A tyrosine on one strand of the DUF2188 domain-containing protein marks this site: the starting nanobody gathers nonpolar side chains against it, while also reaching a nearby helix and loops. Structures and outcomes alike are computed rather than measured, so every verdict on binding is a prediction from a modelled interface.

Target: MAAWTWRFEKADGTEVEPSLQPDEFTTQGDAESWIGEFFKELAEGGTDQVTLFEDGTKIYGPMSLHQDDPEDEPEV

Starting nanobody: QLQLVESGGGLVQAGGSLRLSCTASGSYIDAGWFRQGPGKEREFVAVIIVALGFTYYVDSVKGRFTISRDNAKNTLYLQMNSLKSEDTAVYYCAATTRDSYGYAYWGKGTRVTVSS

Folding the sequences together gives this model.
């Protein structure tokens, strides 16, 4: 029985408890759609990046939730 | 039944560039590139989440490879710059749909050889 799960991480890779805790997903597409719906709330709640697993095997990640915003202004 | 067709592989010198294409016959939730080098297990390279435009790259290609999509052509691209000999592999396009159990749809692969 395959299950897709997200690991929620700070930017340094340490696990963080997310502001929203999802159930396990039965398809990868549902897991990815869920991130698409909630990534802003997760980011505001302290999650910087997410890693996708299928039954404990890493599929990809860590994928940053901060891809839309410039982090720095040019200085120096 | 989603079909994926890769193209664009070939022989290139180290430091060179190559652009891979993957045309899909239907819609998907995410699509990405995987590769398998000689004697190695298949490894993840890059993914794009279609609805968000969010991308992720394995560290060894970050800053050198760019994944992108042309929605009108339903085509996924991998722009590979600053190629190294360790990038030599068969590159596979793969995709998920809402109903699939992970990456259920795979192309046949396109070979990339980077000579020094």
């Amino acid at each position: 029985m395959a299950a897709w799960t997200w690991r929620f991480e700070k930017a340094d890779g340490t696990e963080v408890e997310p502001s929203l805790q999802p159930d396990e997903f039965t398809t990868q597409g549902d897991a990815e759609s869920w991130i698409g719906e909630f990534f802003k709330e997760l980011a505001e709640g302290g999650t910087d990046q997410v890693t996708l697993f299928e039954d404990g095997t890493k599929i990809y990640g860590p994928m940053s939730l901060h891809q839309d915003d410039p982090e720095d202004e040019p200085e120096v | 039944q989603l079909q994926l067709v890769e193209s664009g592989g070939g022989l290139v010198q180290a430091g060179g560039s190559l652009r891979l294409s993957c045309t899909a016959s239907g819609s998907y939730i995410d699509a990405g590139w995987f590769r398998q080098g000689p004697g190695k297990e298949r490894e993840f390279v890059a993914v794009i989440i279609v609805a968000l435009g969010f991308t992720y790259y394995v560290d060894s290609v970050k800053g050198r490879f760019t994944i992108s999509r042309d929605n009108a052509k339903n085509t996924l691209y991998l722009q590979m710059n600053s190629l190294k000999s360790e990038d030599t592999a068969v590159y596979y396009c793969a995709a998920t749909t809402r109903d699939s159990y992970g990456y259920a749809y795979w192309g046949k692969g396109t070979r990339v050889t980077v000579s020094s």

Numbering is sequential along each chain, not by an antibody scheme. Every substitution is made in the binder, on the best design so far, called the baseline.

Q: What does tyrosine in place of Arg98 do?

A: The variant ranks worse. Arg98 forms a salt bridge with the target's Asp30 and a backbone hydrogen bond to its Thr27. Tyrosine yields no reliable pose, plausibly because the charge pairing is gone.

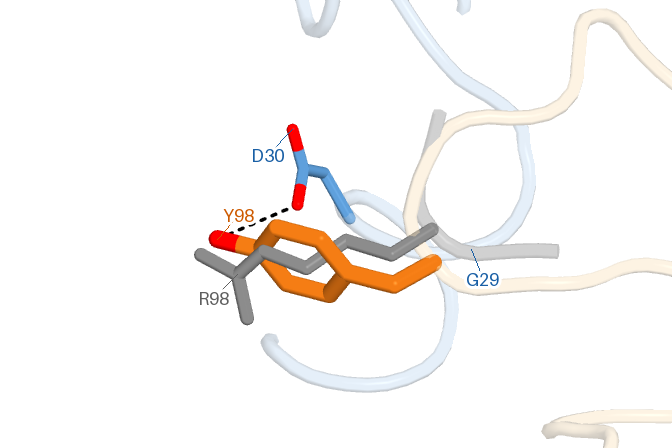
Tyrosine in place of Arg98, near target Gly29 and Asp30, with the old side chain gray, the new orange and target residues blue. Throughout, dashed lines are the polar contacts of just the one model drawn; the description keeps to bonds found in a majority of the models.

Q: How does valine in place of Tyr56 fare?

A: It comes out ahead in the prediction and becomes the baseline. Valine still lies against target Tyr60, Gly61 and Met63, giving up Pro62 and a hydrogen bond to the Gly61 backbone. Its smaller size may let neighbours settle closer: binder Phe44 reaches Gly61 and binder Ile49 reaches Tyr60, though some helix contacts lapse.

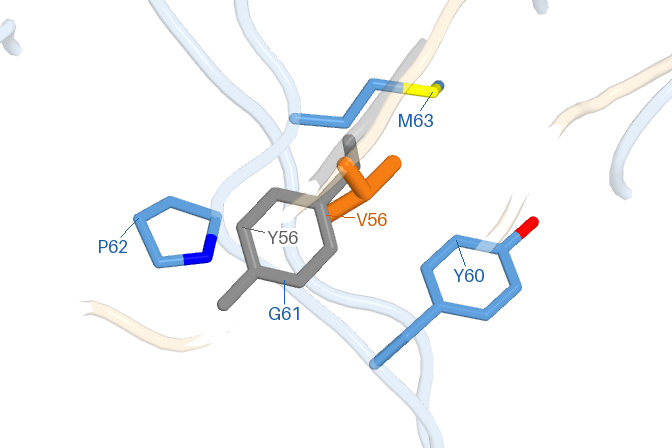
Valine in place of Tyr56, beside target Tyr60 through Met63.

Q: What about glutamine in place of Thr96 and asparagine in place of Tyr103?

A: The modelled interface deteriorates sharply. Thr96 grazes target Gln28, and Tyr103 covers target Gln28, Ile59 and Tyr60. The variant cannot be placed with confidence; losing the ring may matter, but neither substitution is isolated.

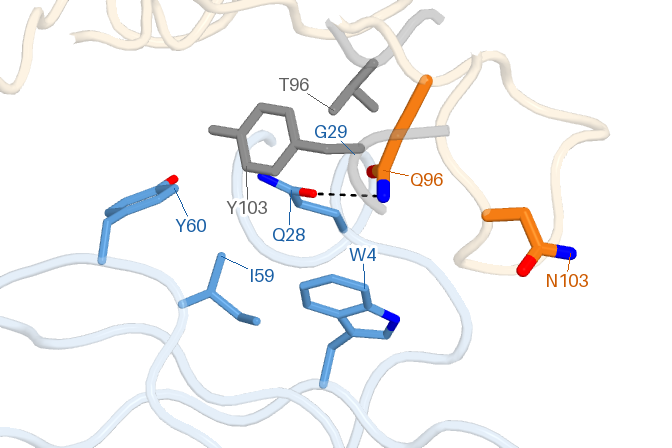
Glutamine and asparagine in place of Thr96 and Tyr103, near target Gln28, Ile59 and Tyr60.

Q: And serine in place of Asp30?

A: This is expected to reduce affinity. Serine removes a negative charge near target Glu32 but hardly meets that residue. The binder also adopts a different pose, so local contacts do not explain the result.

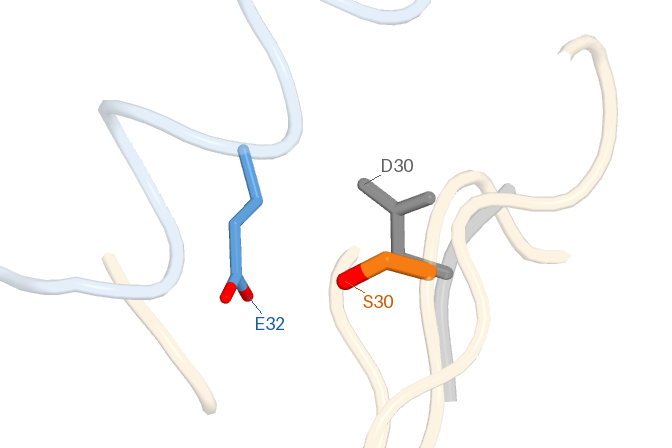
Serine in place of Asp30, near target Glu32, with the old binder laid onto the new pose.

Q: What follows from asparagine in place of Leu52?

A: It falls behind in the prediction. Leucine rests on Gly36 of the target helix, which asparagine only brushes. The surface over a glycine probably suits a nonpolar side chain better than an amide.

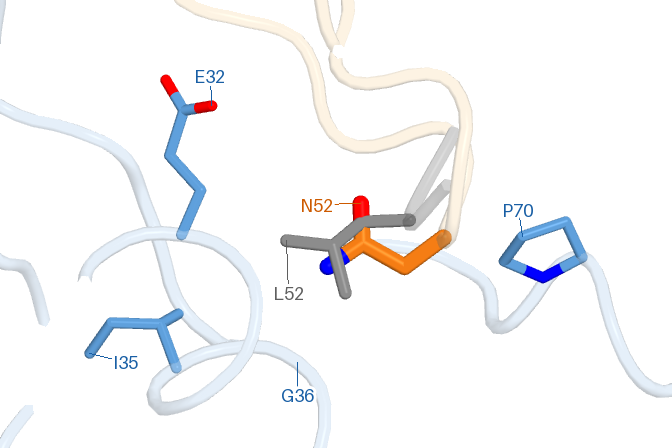
Asparagine in place of Leu52, near target Ile35 and Gly36.

Q: How about glycine in place of Asp30 and leucine in place of Tyr101?

A: The pair ranks far worse. In the baseline, Asp30 sits near target Glu32 and Tyr101 leans on target Thr27. The variant has no dependable pose to show which change is responsible.

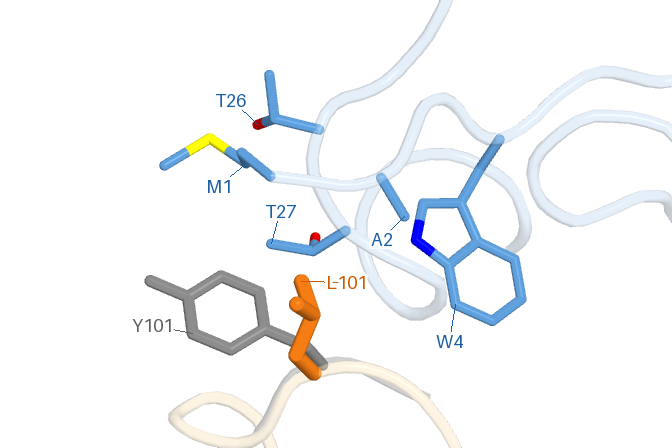
Leucine in place of Tyr101, laid onto the baseline pose near target Trp4 and Thr27.

Q: What happens with arginine in place of Ile49 and isoleucine in place of Phe54?

A: Predicted affinity drops steeply. Ile49 touches target Glu32 and Tyr60, while Phe54 nestles among target Phe39, Met63 and Gln67. The new pose is uncertain; a long charged side chain, a missing ring or both may disrupt this packing.

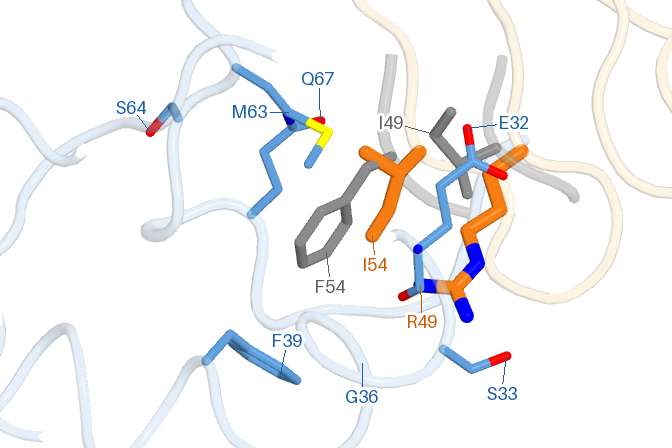
Arginine and isoleucine in place of Ile49 and Phe54, laid onto the baseline pose near target Glu32, Phe39 and Met63.

Q: Where does tyrosine in place of Val56, with serine in place of Tyr101, rank?

A: It ranks worse. Tyr56 regains target Pro62 and the hydrogen bond to Gly61, while Ser101 loses target Thr27 and only skims Trp4 and its surroundings. This agrees with the earlier preference for valine, though serine's share is unknown.

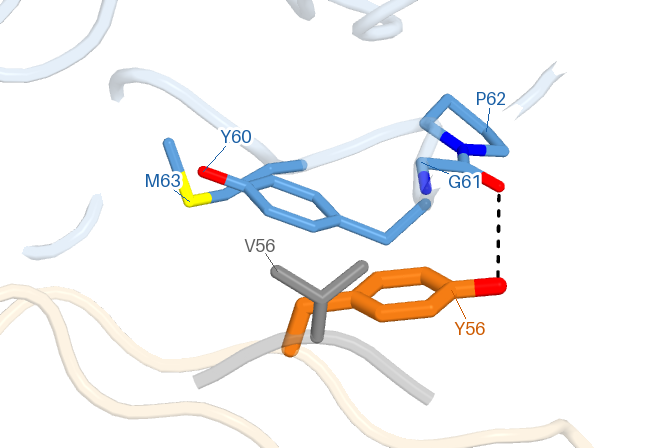
Tyrosine in place of Val56, beside target Tyr60 through Met63.

Q: What of leucine in place of Phe54 and histidine in place of Thr55?

A: The variant comes out far behind in the prediction. The baseline sets Phe54 against target Phe39, Met63 and Gln67, with a backbone hydrogen bond from Thr55 to Gln67. No trustworthy pose remains, and either substitution could be the cause.

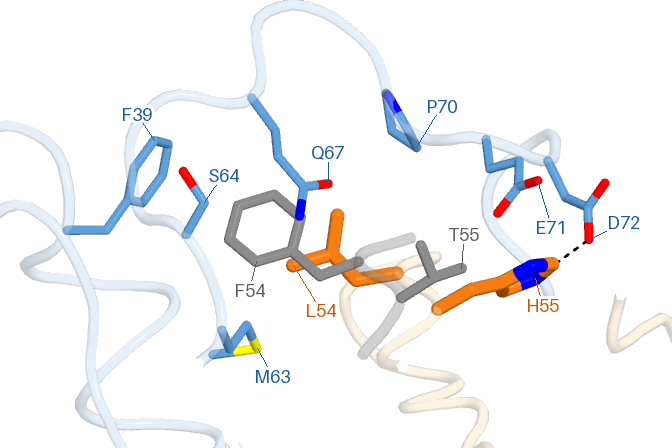
Leucine and histidine in place of Phe54 and Thr55, near target Phe39, Met63 and Gln67.

Q: How does histidine in place of Thr96 do?

A: It ranks far worse. Threonine only just reaches target Gln28, yet histidine leaves the pose unresolved. There may be too little room for a ring.

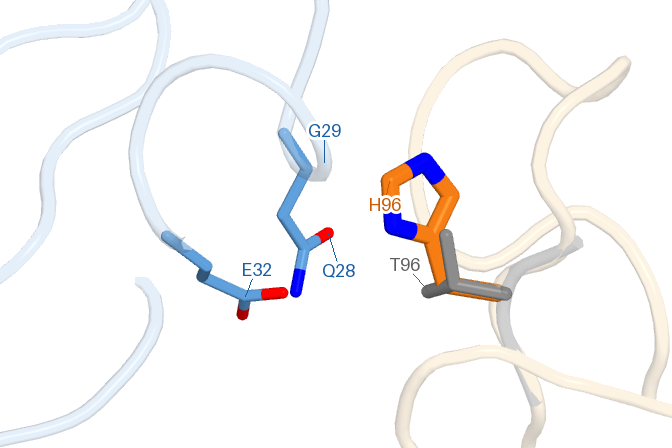
Histidine in place of Thr96, laid onto the baseline pose near target Gln28, Gly29 and Glu32.

Q: And tyrosine in place of Phe54, with lysine in place of Gly102?

A: Together they are expected to reduce affinity greatly. Phe54 occupies the target's Phe39 and Met63 patch, and Gly102 lightly touches its Trp4 and Gln28. An added hydroxyl or lysine's bulk could interfere, but no reliable pose emerges to tell.

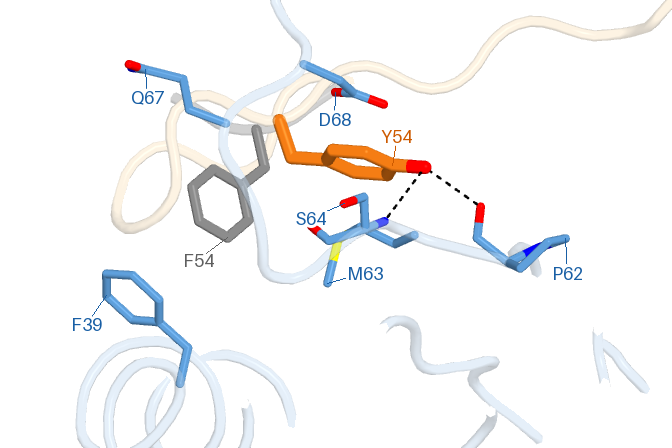
Tyrosine in place of Phe54, near target Phe39, Met63 and Gln67.

Q: What does histidine in place of Gly102 bring?

A: The modelled interface deteriorates. Histidine gains packing against target Trp4 and Ile59 and a hydrogen bond to Glu54. However, binder Tyr101 and Tyr103 lose target Thr27 and Gln28 respectively, suggesting that the side chain displaces its neighbours.

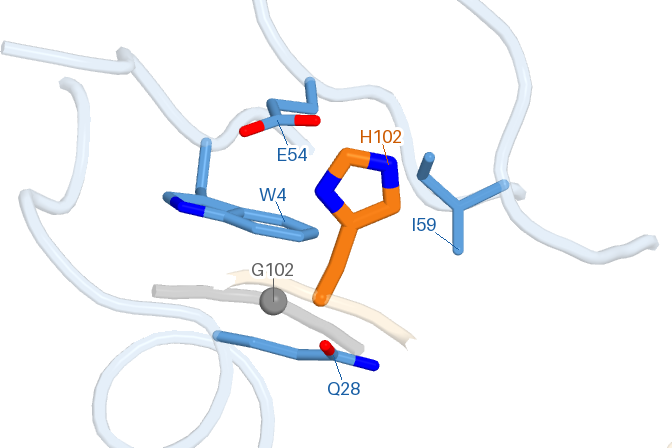
Histidine in place of Gly102, near target Trp4, Glu54 and Ile59.

Q: What about isoleucine in place of Leu52?

A: The modelled interface improves, and this becomes the baseline. Isoleucine keeps target Gly36 and adds Phe39, so its branching seems to fit the helix better. Binder Ile29, Asp30 and Phe54 also regain target Gly29, Glu32 and Leu65, respectively.

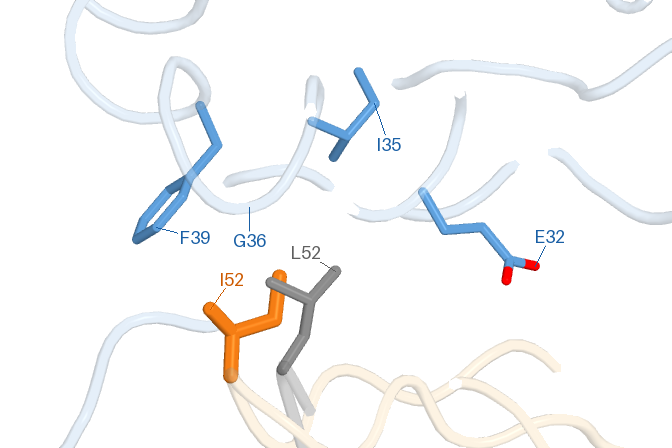
Isoleucine in place of Leu52, near target Gly36 and Phe39.

Q: How do serine in place of Asp30 and phenylalanine in place of Tyr103 fare?

A: They are expected to enhance affinity, and both join the baseline. Serine hydrogen-bonds to target Glu32, where aspartate presented a like charge. Phenylalanine stays against target Gln28 and Tyr60, though both old hydrogen bonds to Gln28 go. Serine alone ranked worse on an earlier baseline, so any benefit from it appears to depend on context.

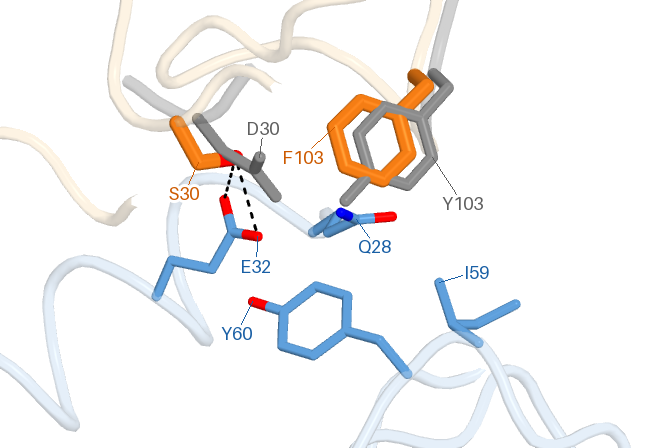
Serine and phenylalanine in place of Asp30 and Tyr103, near target Gln28, Glu32 and Tyr60.

Q: What comes of histidine in place of Thr96 and methionine in place of Gly102?

A: The variant lands far behind in the prediction. His96 adds a hydrogen bond to target Gln28, and Met102 settles on target Trp4, but binder Arg98 loses its salt bridge and backbone hydrogen bond. Those losses may outweigh the gains, and His96 already fared poorly alone.

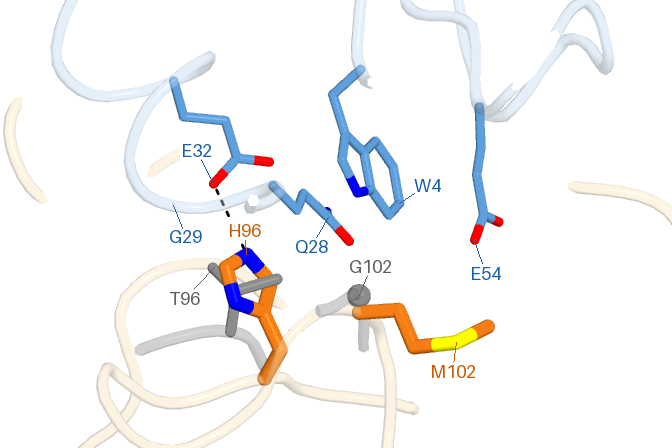
Histidine and methionine in place of Thr96 and Gly102, near target Trp4, Gln28 and Glu32.

Q: And tryptophan in place of Val47, with proline in place of Ile49?

A: This ranks far worse. Val47 meets target Tyr60, and Ile49 meets target Glu32 and Met63. The variant has no convincing pose; tryptophan may crowd the interface, or proline may distort the backbone.

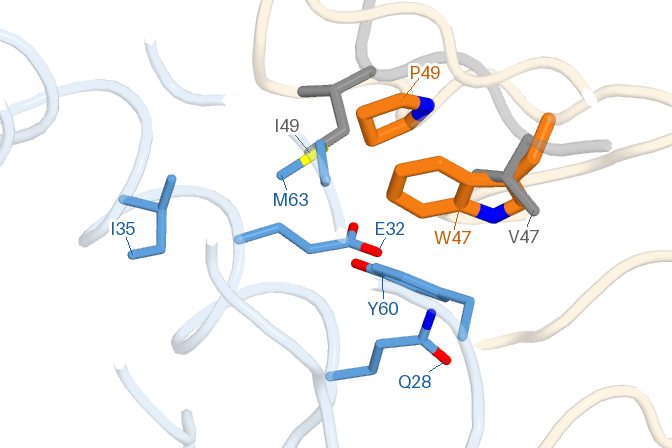
Tryptophan and proline in place of Val47 and Ile49, near target Glu32, Tyr60 and Met63.

The best design carries Ser30, Ile52, Val56 and Phe103. It ranks far better than the start, and its interface is predicted with confidence.

Final nanobody: QLQLVESGGGLVQAGGSLRLSCTASGSYISAGWFRQGPGKEREFVAVIIVAIGFTVYVDSVKGRFTISRDNAKNTLYLQMNSLKSEDTAVYYCAATTRDSYGFAYWGKGTRVTVSS

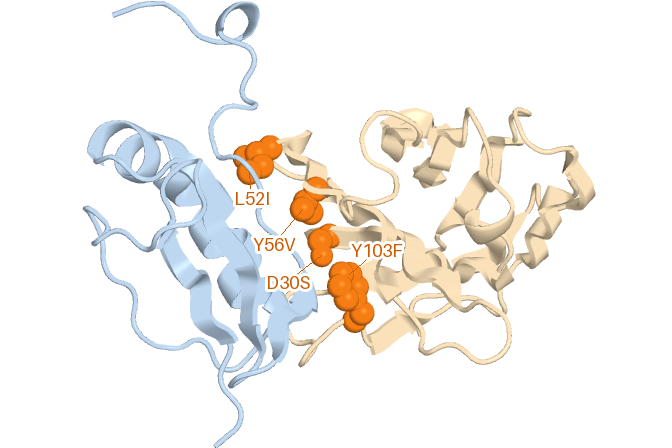
The final complex, with the target pale blue, the binder pale orange and side chains that differ from the start as orange spheres.

The predictions favor compact nonpolar side chains at binder positions 47, 49 and 56, joining Phe44 and Phe103 over the target's Tyr60 and Met63. They favor Ile52 against target Gly36 and Phe39, and retaining Phe54 and Thr55 beside target Gln67. The acidic part of the target helix takes polar partners: Arg98 for its Asp30, and Thr96 and, in this combination, Ser30 for its Glu32. They disfavor losing Arg98, an amide at binder position 52, and bulk at 96 or 102, even when a larger side chain makes new contacts of its own.